How do you grip a helical surface that is studded with carboxylates and offers only modest hydrophobic patches between them? That is the problem on this face of a pectinesterase inhibitor domain-containing protein from Mesangiospermae. A binder has to cover small nonpolar and hydroxyl-bearing side chains without leaving the nearby acids buried and unpaired. Nothing here has been tested at the bench: the structures and every effect on binding are computed predictions.

Target: MKLFFSLMFFSFCLLSFSHGAISVNLIRNTCKKASQSDPKLSFNFCVASLRRNPKSQTSDLQELGVISMELAIANATSTSSSISKLLKNKKLDPFTSICLKDCLGLYLDAVPTLKDAIEDFKTRDFYVANVGVSSAMEASSTCEDGFKEKEGAVSPLKKEDRDFFQLNAIALAIINMFH

Starting minibinder: MEEELEEIARLFREDPRRAIVAHRRLRDRALREGRLEEFRELASSAFEELGELIKDLPDQELIDEFMVAAYRVFVQQRTPGGRESFRRLVDLVR

Modelled complex:
Amino acid sequence: MKLFFSLMFFSFCLLSFSHGAISVNLIRNTCKKASQSDPKLSFNFCVASLRRNPKSQTSDLQELGVISMELAIANATSTSSSISKLLKNKKLDPFTSICLKDCLGLYLDAVPTLKDAIEDFKTRDFYVANVGVSSAMEASSTCEDGFKEKEGAVSPLKKEDRDFFQLNAIALAIINMFH
Amino acid sequence: MEEELEEIARLFREDPRRAIVAHRRLRDRALREGRLEEFRELASSAFEELGELIKDLPDQELIDEFMVAAYRVFVQQRTPGGRESFRRLVDLVR
């Protein structure tokens, strides 16, 4: 009885270890391909981002695609909250306030766009899912471009816009691995 | 606003990238001015008129950029019948 329980426990531990190792390799291999397809996507950012969701450790490639879009939704939601807080500053100059209001609208629109892209991806409509994620990704570049319209203006959202861009780049790379 | 969209449509034949950027900026201005509903109606008509031109664009990158702009108008902005309109554009380019 003692020896039998020890062998069963040892076998369970080996299966758990093998499963965890397979997931780690998938995340790293996925991020290697993704960062090779887009020079603006950091390999380390990709791995760290996907690992924030504990389900990624046991996910297949389709599930990682959904997780990457869910991470982008969460980031857009958090960025929208950050913009709203910045807009409460009474000392904002009018140009910065206008740009932030534009960025807020862009990030709020990105949320339902990425939800639609998840459904398109799940139904294997990979072209439409790709276009949807690309449309959401433009929120970050359009937001930054707005600040560039005035010489000397500095975007307070450079980190948020960079992070959102990279999360969508992960999703695009994964979507493009299908078909 | 209609005149600006017509100018953007003409620019599309000469410099599609600049036209797509100008279209995004016009949409963002319409949002700020509370005129987004007027923009959606005018832009969806303009994209339907441009639909036959997209298959003849000189490279795939321009087709892809056009399709992203069309997706924003038809699908992202919840234009009535927009998914069907967008599907028709997809069928033209595939």

The binder has 94 residues, so any residue numbered higher belongs to the target. Initially, binder V68 and Y71 on helix 4 cover the area around target S135, while F86 and V90 on helix 5 lie against Y127, V128 and V131. Q76 hydrogen-bonds to T113, and R72, R78, R83 and R87 pair with E138, D116, D120 and D125, respectively. Each variant is built on the running best and compared with it.

## Variant 1

The predicted effect of Y71L+Q76I+F86V is strongly negative. The edits remove the aromatic rings covering target V131 and the amide bonded to T113. Smaller aliphatic groups may fill that space poorly, but the variant cannot be placed reliably on the target, so its contacts are unknown.

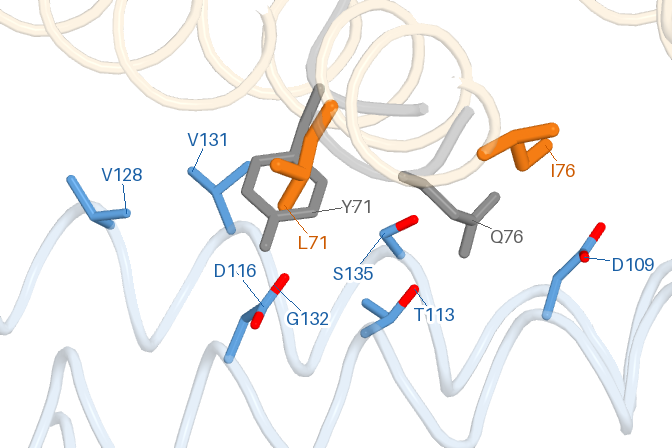
Y71L+Q76I near target D109, T113, V131 and S135, with old side chains gray, new ones orange and target residues blue. Only one of the repeated predictions is pictured each time, with dashes for its possible hydrogen bonds; a bond that most other predictions lack is treated as absent in the text.

## Variant 2

H23F+Y71K+Q76L is expected to hurt. K71 still lies over target V131, G132 and S135 and adds a salt bridge to D116, but neither it nor L76 retains contact with T113. Position 23 stays off the interface. The binder shifts, with R27 replacing R72 as the partner of E138, and the new contacts apparently do not repay the losses.

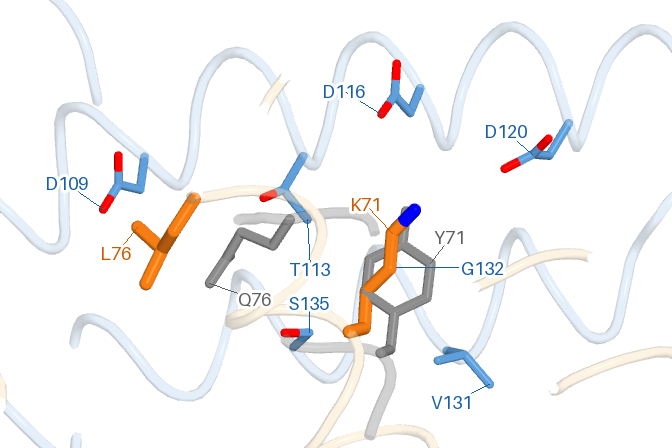
Y71K+Q76L beside target D109, T113, D116 and V131.

## Variant 3

R32Y+M67W+R83Y is computed to be highly unfavorable. Tyrosine cannot reproduce the salt bridge from R83 to target D120, and tryptophan adds bulk where M67 only grazes Y127 and V131. R32 has no lasting contact to lose. With no dependable pose for the variant, lost charge and crowding remain guesses.

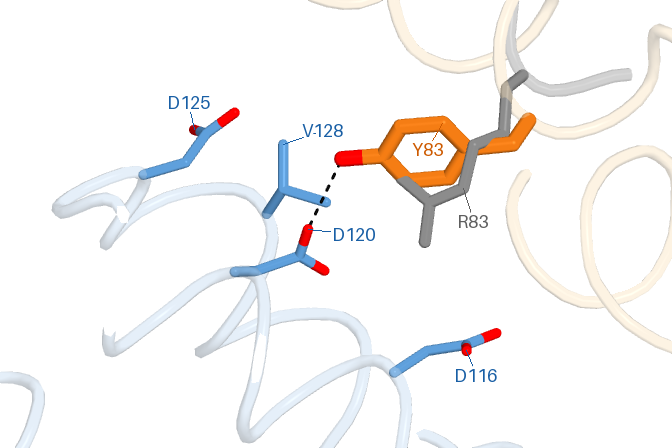
R83Y with target D116, D120, D125 and V128.

## Variant 4

I20Y+V21R+K55R is expected to enhance affinity. None of the original residues holds a target contact. Now Y20 brushes target D109 and R21 brushes T142, while R55 remains uninvolved. Elsewhere, binder R24 settles against L106 and Q77 hydrogen-bonds to D109, so the benefit may come partly from helix 2 engaging the target more closely. All three edits are carried forward.

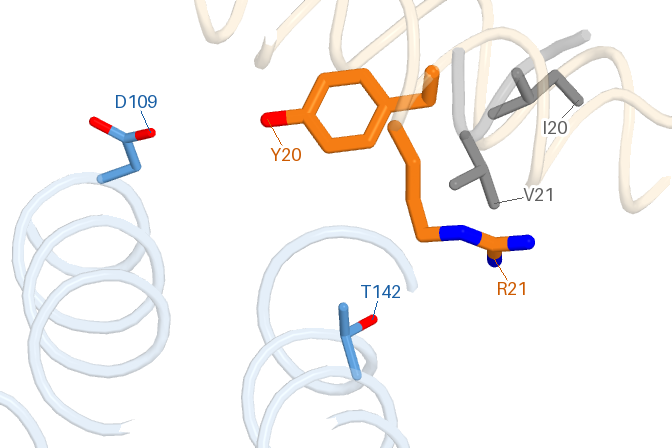
V21R+I20Y near target D109 and T142, with the old binder overlaid on the new pose.

## Variant 5

For E48G+L57I+V90L, the predicted effect is large and negative. Positions 48 and 57 have no regular target partner before or after, and L90 rests on target Y127 as valine does. The contacts do not explain the result. Glycine could destabilize helix 3, since its flexibility makes a helix more costly to form.

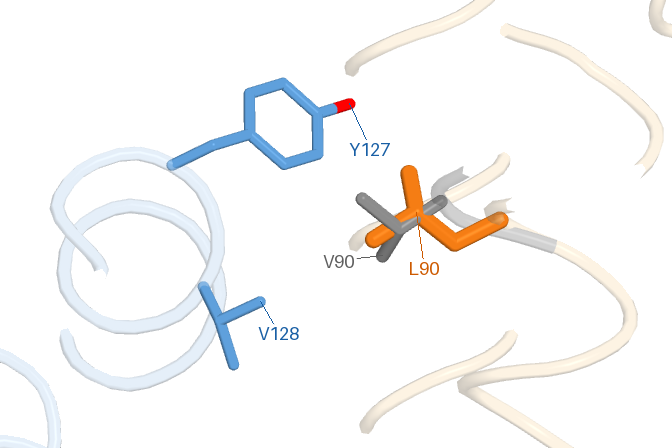
V90L next to target Y127 and V128.

## Variant 6

R24K+D56R+Q77K is expected to reduce affinity sharply. K24 keeps the salt bridge to target D102 and the contact with L106, but loses arginine's hydrogen bond to the D102 backbone. K77 turns a hydrogen bond with D109 into a salt bridge, and position 56 stays out of contact. Lysine may be a poor substitute for the broad guanidinium group, though that edit is not isolated.

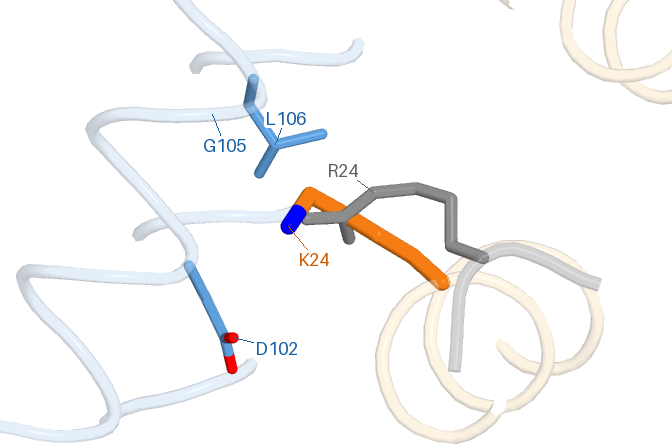
R24K alongside target D102, G105 and L106.

## Variant 7

L57I+E61D+V90L is computed to be favorable and becomes the running best. Position 90 keeps its contact with target Y127, and positions 57 and 61 still have none. Farther away, binder R17 gains contact with S141 and a salt bridge to D145, while the R72 salt bridge to E138 and the Q77 bond to D109 disappear.

Variant 5 has the same parent and also carries L57I+V90L, so the gap between them comes down to E48G versus E61D. Whether glycine harms, aspartate helps, or both remains open.

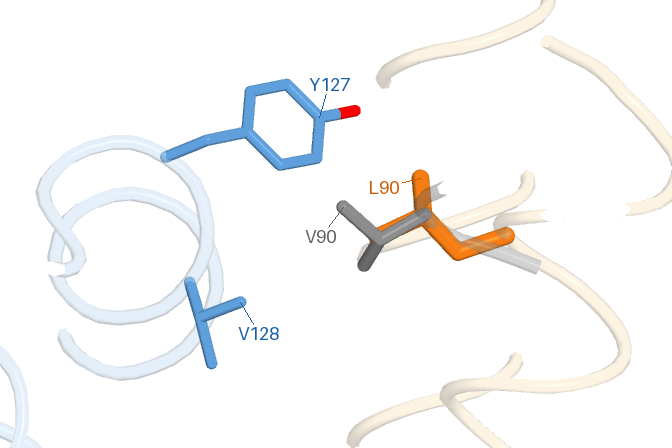
V90L with target Y127 and V128.

## Variant 8

R17K+R18E+R72H is expected to hurt considerably. In the running best, R17 stretches across target S141 and T142 and pairs with E138 and D145, none of which lysine maintains. H72 only skims S135, losing arginine's hydrogen bond to T142, and E18 puts an acid where R18 grazes E149. Together the edits probably weaken the match to this acidic stretch.

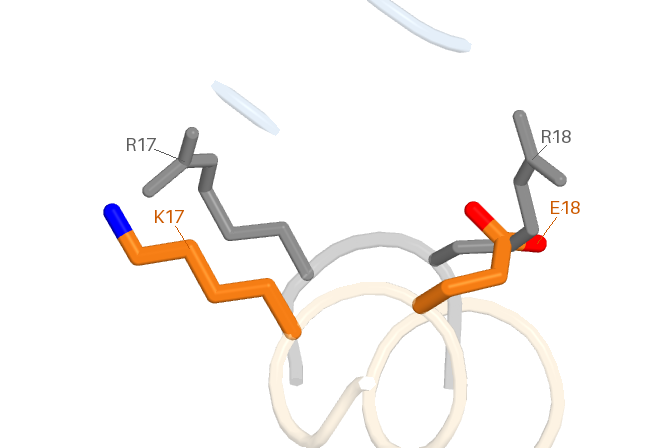
R17K+R18E, with the old binder overlaid on the new pose and no target residue near enough to draw.

## Variant 9

The predicted effect of D64M+V75Y+Q76Y is heavily negative. M64 exchanges a hydrogen bond to target Y127 for contact with V131. Y76 stays against D109 but drops glutamine's bonds to T113 and the S135 backbone, while position 75 merely moves its glancing contact from D116 to V128. The extra hydrophobic bulk seems a poor trade for well-placed hydrogen bonds.

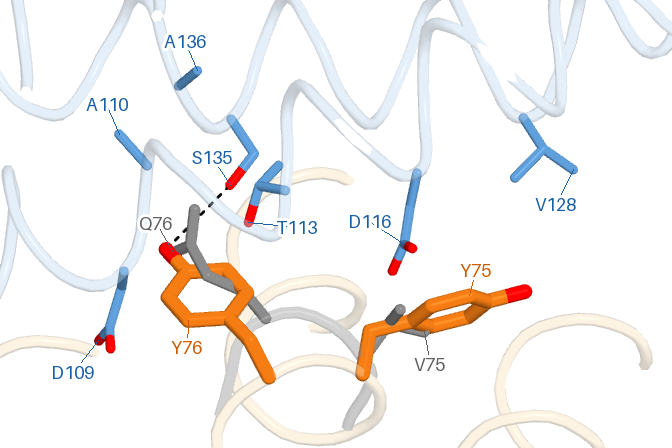
Q76Y+V75Y among target D109, T113, D116, V128 and S135.

## Variant 10

R17Q+R21T+Q76N is expected to leave affinity about unchanged, and the running best stands. Q17 and T21 let go of the target, giving up the arginine salt bridges to E138, D145 and E149, while N76 keeps the bond to T113. The binder repositions, bringing L31 onto target D102 and L106, and R32 onto I98. That packing may compensate, which suggests that R17 and R21 are dispensable in another pose.

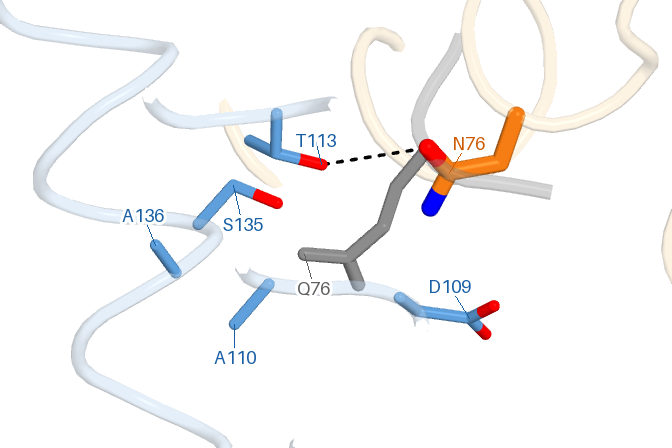
Q76N near target D109, T113 and S135.

## Variant 11

R21E+G51A+R78G is computed to be very unfavorable. R21 lies along target T142, D145 and G146 and pairs with E149, whereas glutamate holds no contact and is plausibly repelled. G78 forfeits arginine's grip on P112 and D116, and position 51 is outside the interface. Binder R32 picks up E149, but R17 loses much of its hold.

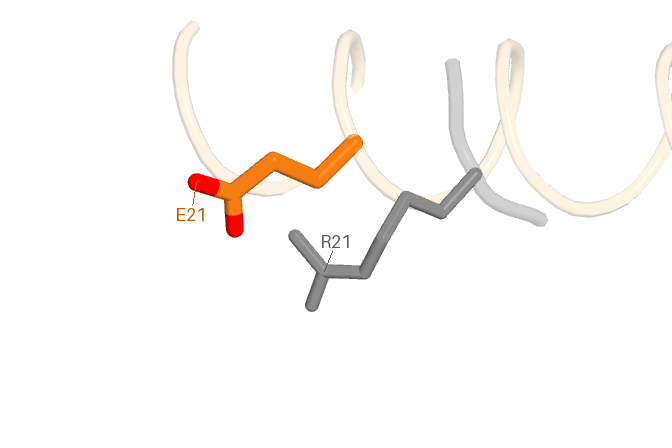
R21E, with the old binder superposed on the new pose and no target residue within drawing range.

## Variant 12

R17Y+R21S+Q76R is expected to reduce affinity greatly. Positions 17 and 21 again disengage and the binder moves. R76 forms a salt bridge and a backbone hydrogen bond with target D109, abandoning T113 and S135. The contrast with variant 10 hints that a small amide bonded to T113 suits position 76 better, although the other replacements differ too.

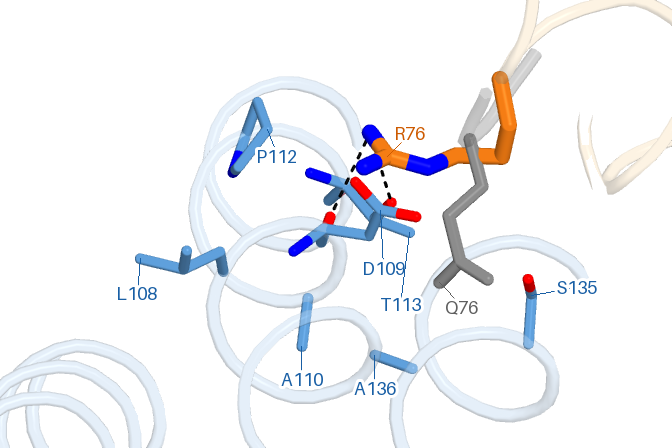
Q76R beside target D109, P112, T113 and S135.

## Variant 13

With R21N+R72T+R78L, the predicted effect is strongly negative. N21 touches target D102 and T142 but no longer pairs with E149. T72 hydrogen-bonds to S135 instead of T142, and L78 loses P112 and D116. These shorter, neutral residues probably lack the reach and charge that suit the acidic rim.

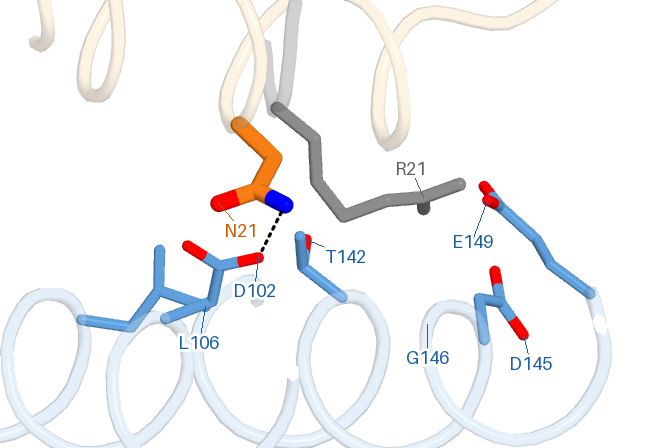
R21N with target D102, T142, D145 and E149.

## Variant 14

M67L+V68F+Q76A is expected to hurt badly. L67 preserves the contact with target Y127. F68 stays on S134 and S135 and reaches E138, but loses V131 and the backbone hydrogen bond to S135. Alanine cannot supply the side-chain bonds of Q76. Binder R72 and R78 also lose hydrogen bonds, perhaps because the larger ring changes how helix 4 sits.

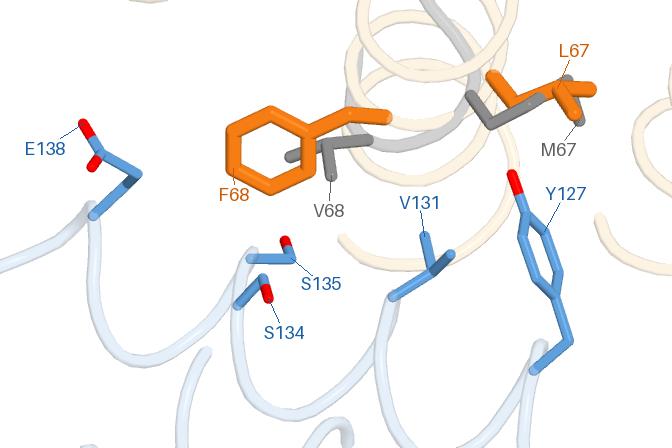
V68F+M67L near target Y127, V131, S134, S135 and E138.

## Variant 15

R21Q+M67V+F86M is computed to be unfavorable by a wide margin. Q21 retains only a light touch on target T142, and M86 leaves the V128 and V131 patch that phenylalanine covers. V67 keeps Y127 and adds V131. Binder D28 also ends up near D102, so repulsion may compound the loss of a salt bridge and an aromatic contact.

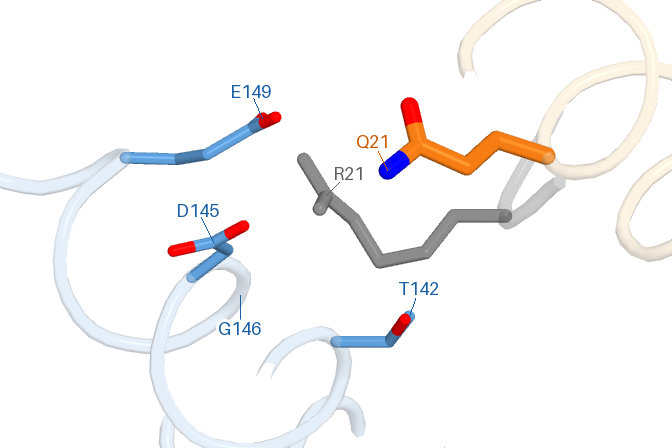
R21Q alongside target T142, D145, G146 and E149.

## Variant 16

Y71R+R72D+L90R is expected to reduce affinity steeply. It puts charges where Y71 and L90 cover target V131 and Y127, and an acid where R72 lies against E138. Burying charge and bringing acids together are both plausible costs, but no trustworthy pose emerges to show the new contacts.

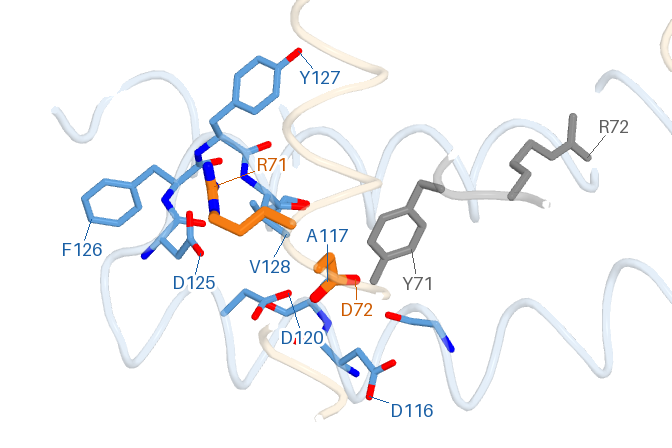
Y71R+R72D laid onto the earlier design's pose, with target residues including T113, D116, D120 and Y127.

## Variant 17

The predicted effect of M67F+Q76M+L90V is very negative. F67 adds target V131 to its Y127 contact, while V90 loses Y127 and binder V68 slips off V131 and S134. M76 spreads over D109, A110, T113 and S135 without glutamine's hydrogen bonds. Filling this polar spot appears to be no substitute for bonding to it.

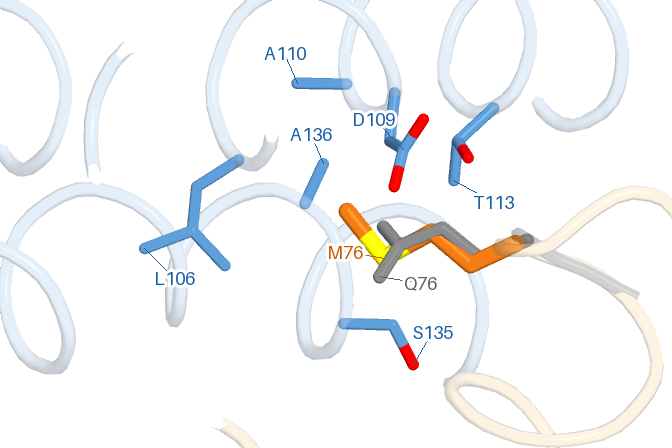
Q76M among target D109, A110, T113 and S135.

## What this target wants

The best design overall is variant 7, which carries I20Y+V21R+K55R+L57I+E61D+V90L and is computed to be far more favorable than the start.

Final sequence: MEEELEEIARLFREDPRRAYRAHRRLRDRALREGRLEEFRELASSAFEELGELIRDIPDQDLIDEFMVAAYRVFVQQRTPGGRESFRRLLDLVR

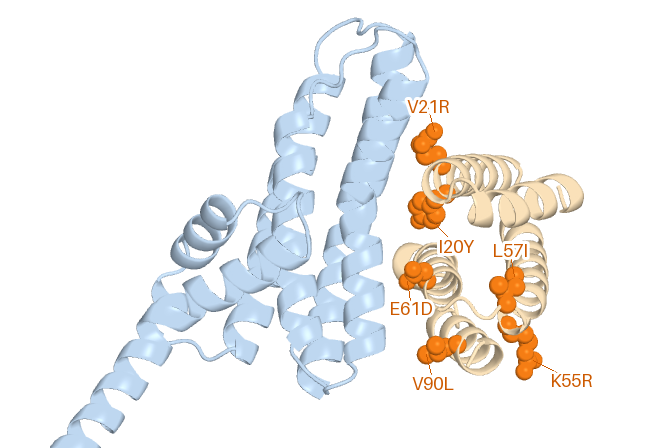
The whole final complex, with the target pale blue, the binder pale orange and side chains that differ from the start as orange spheres.

The predictions favor a hydrophobic center fitted to the target surface from Y127 to S135. On the binder, that means a compact V68, aromatic rings at Y71 and F86, and nonpolar M67 and L90 against Y127. Beside this center they favor hydrogen-bonding groups: D64 toward Y127, and an amide at position 76 toward T113. Every variant that replaces the amide with another kind of side chain fares worse, although always alongside other edits.

Around the rim, the predictions favor arginines that reach particular target acids. R17 pairs with E138 and D145, R21 with E149, R24 with D109 and R25 with D102. R78, R83 and R87 serve D116, D120 and D125, while R72 hydrogen-bonds to T142. Helix 2 also covers target L106 through Y20 and R24. The R17 and R21 pairings belong to this particular pose, since one shifted arrangement does about as well without them.

The models argue against shrinking or charging the hydrophobic center, trading hydrogen bonds for bulk, pointing acids at the target's acids, and assuming that lysine can stand in for arginine. Positions away from the interface deserve care too, particularly where glycine would enter a helix. Because every variant combines several edits, these preferences are inferred from patterns and are not established residue by residue.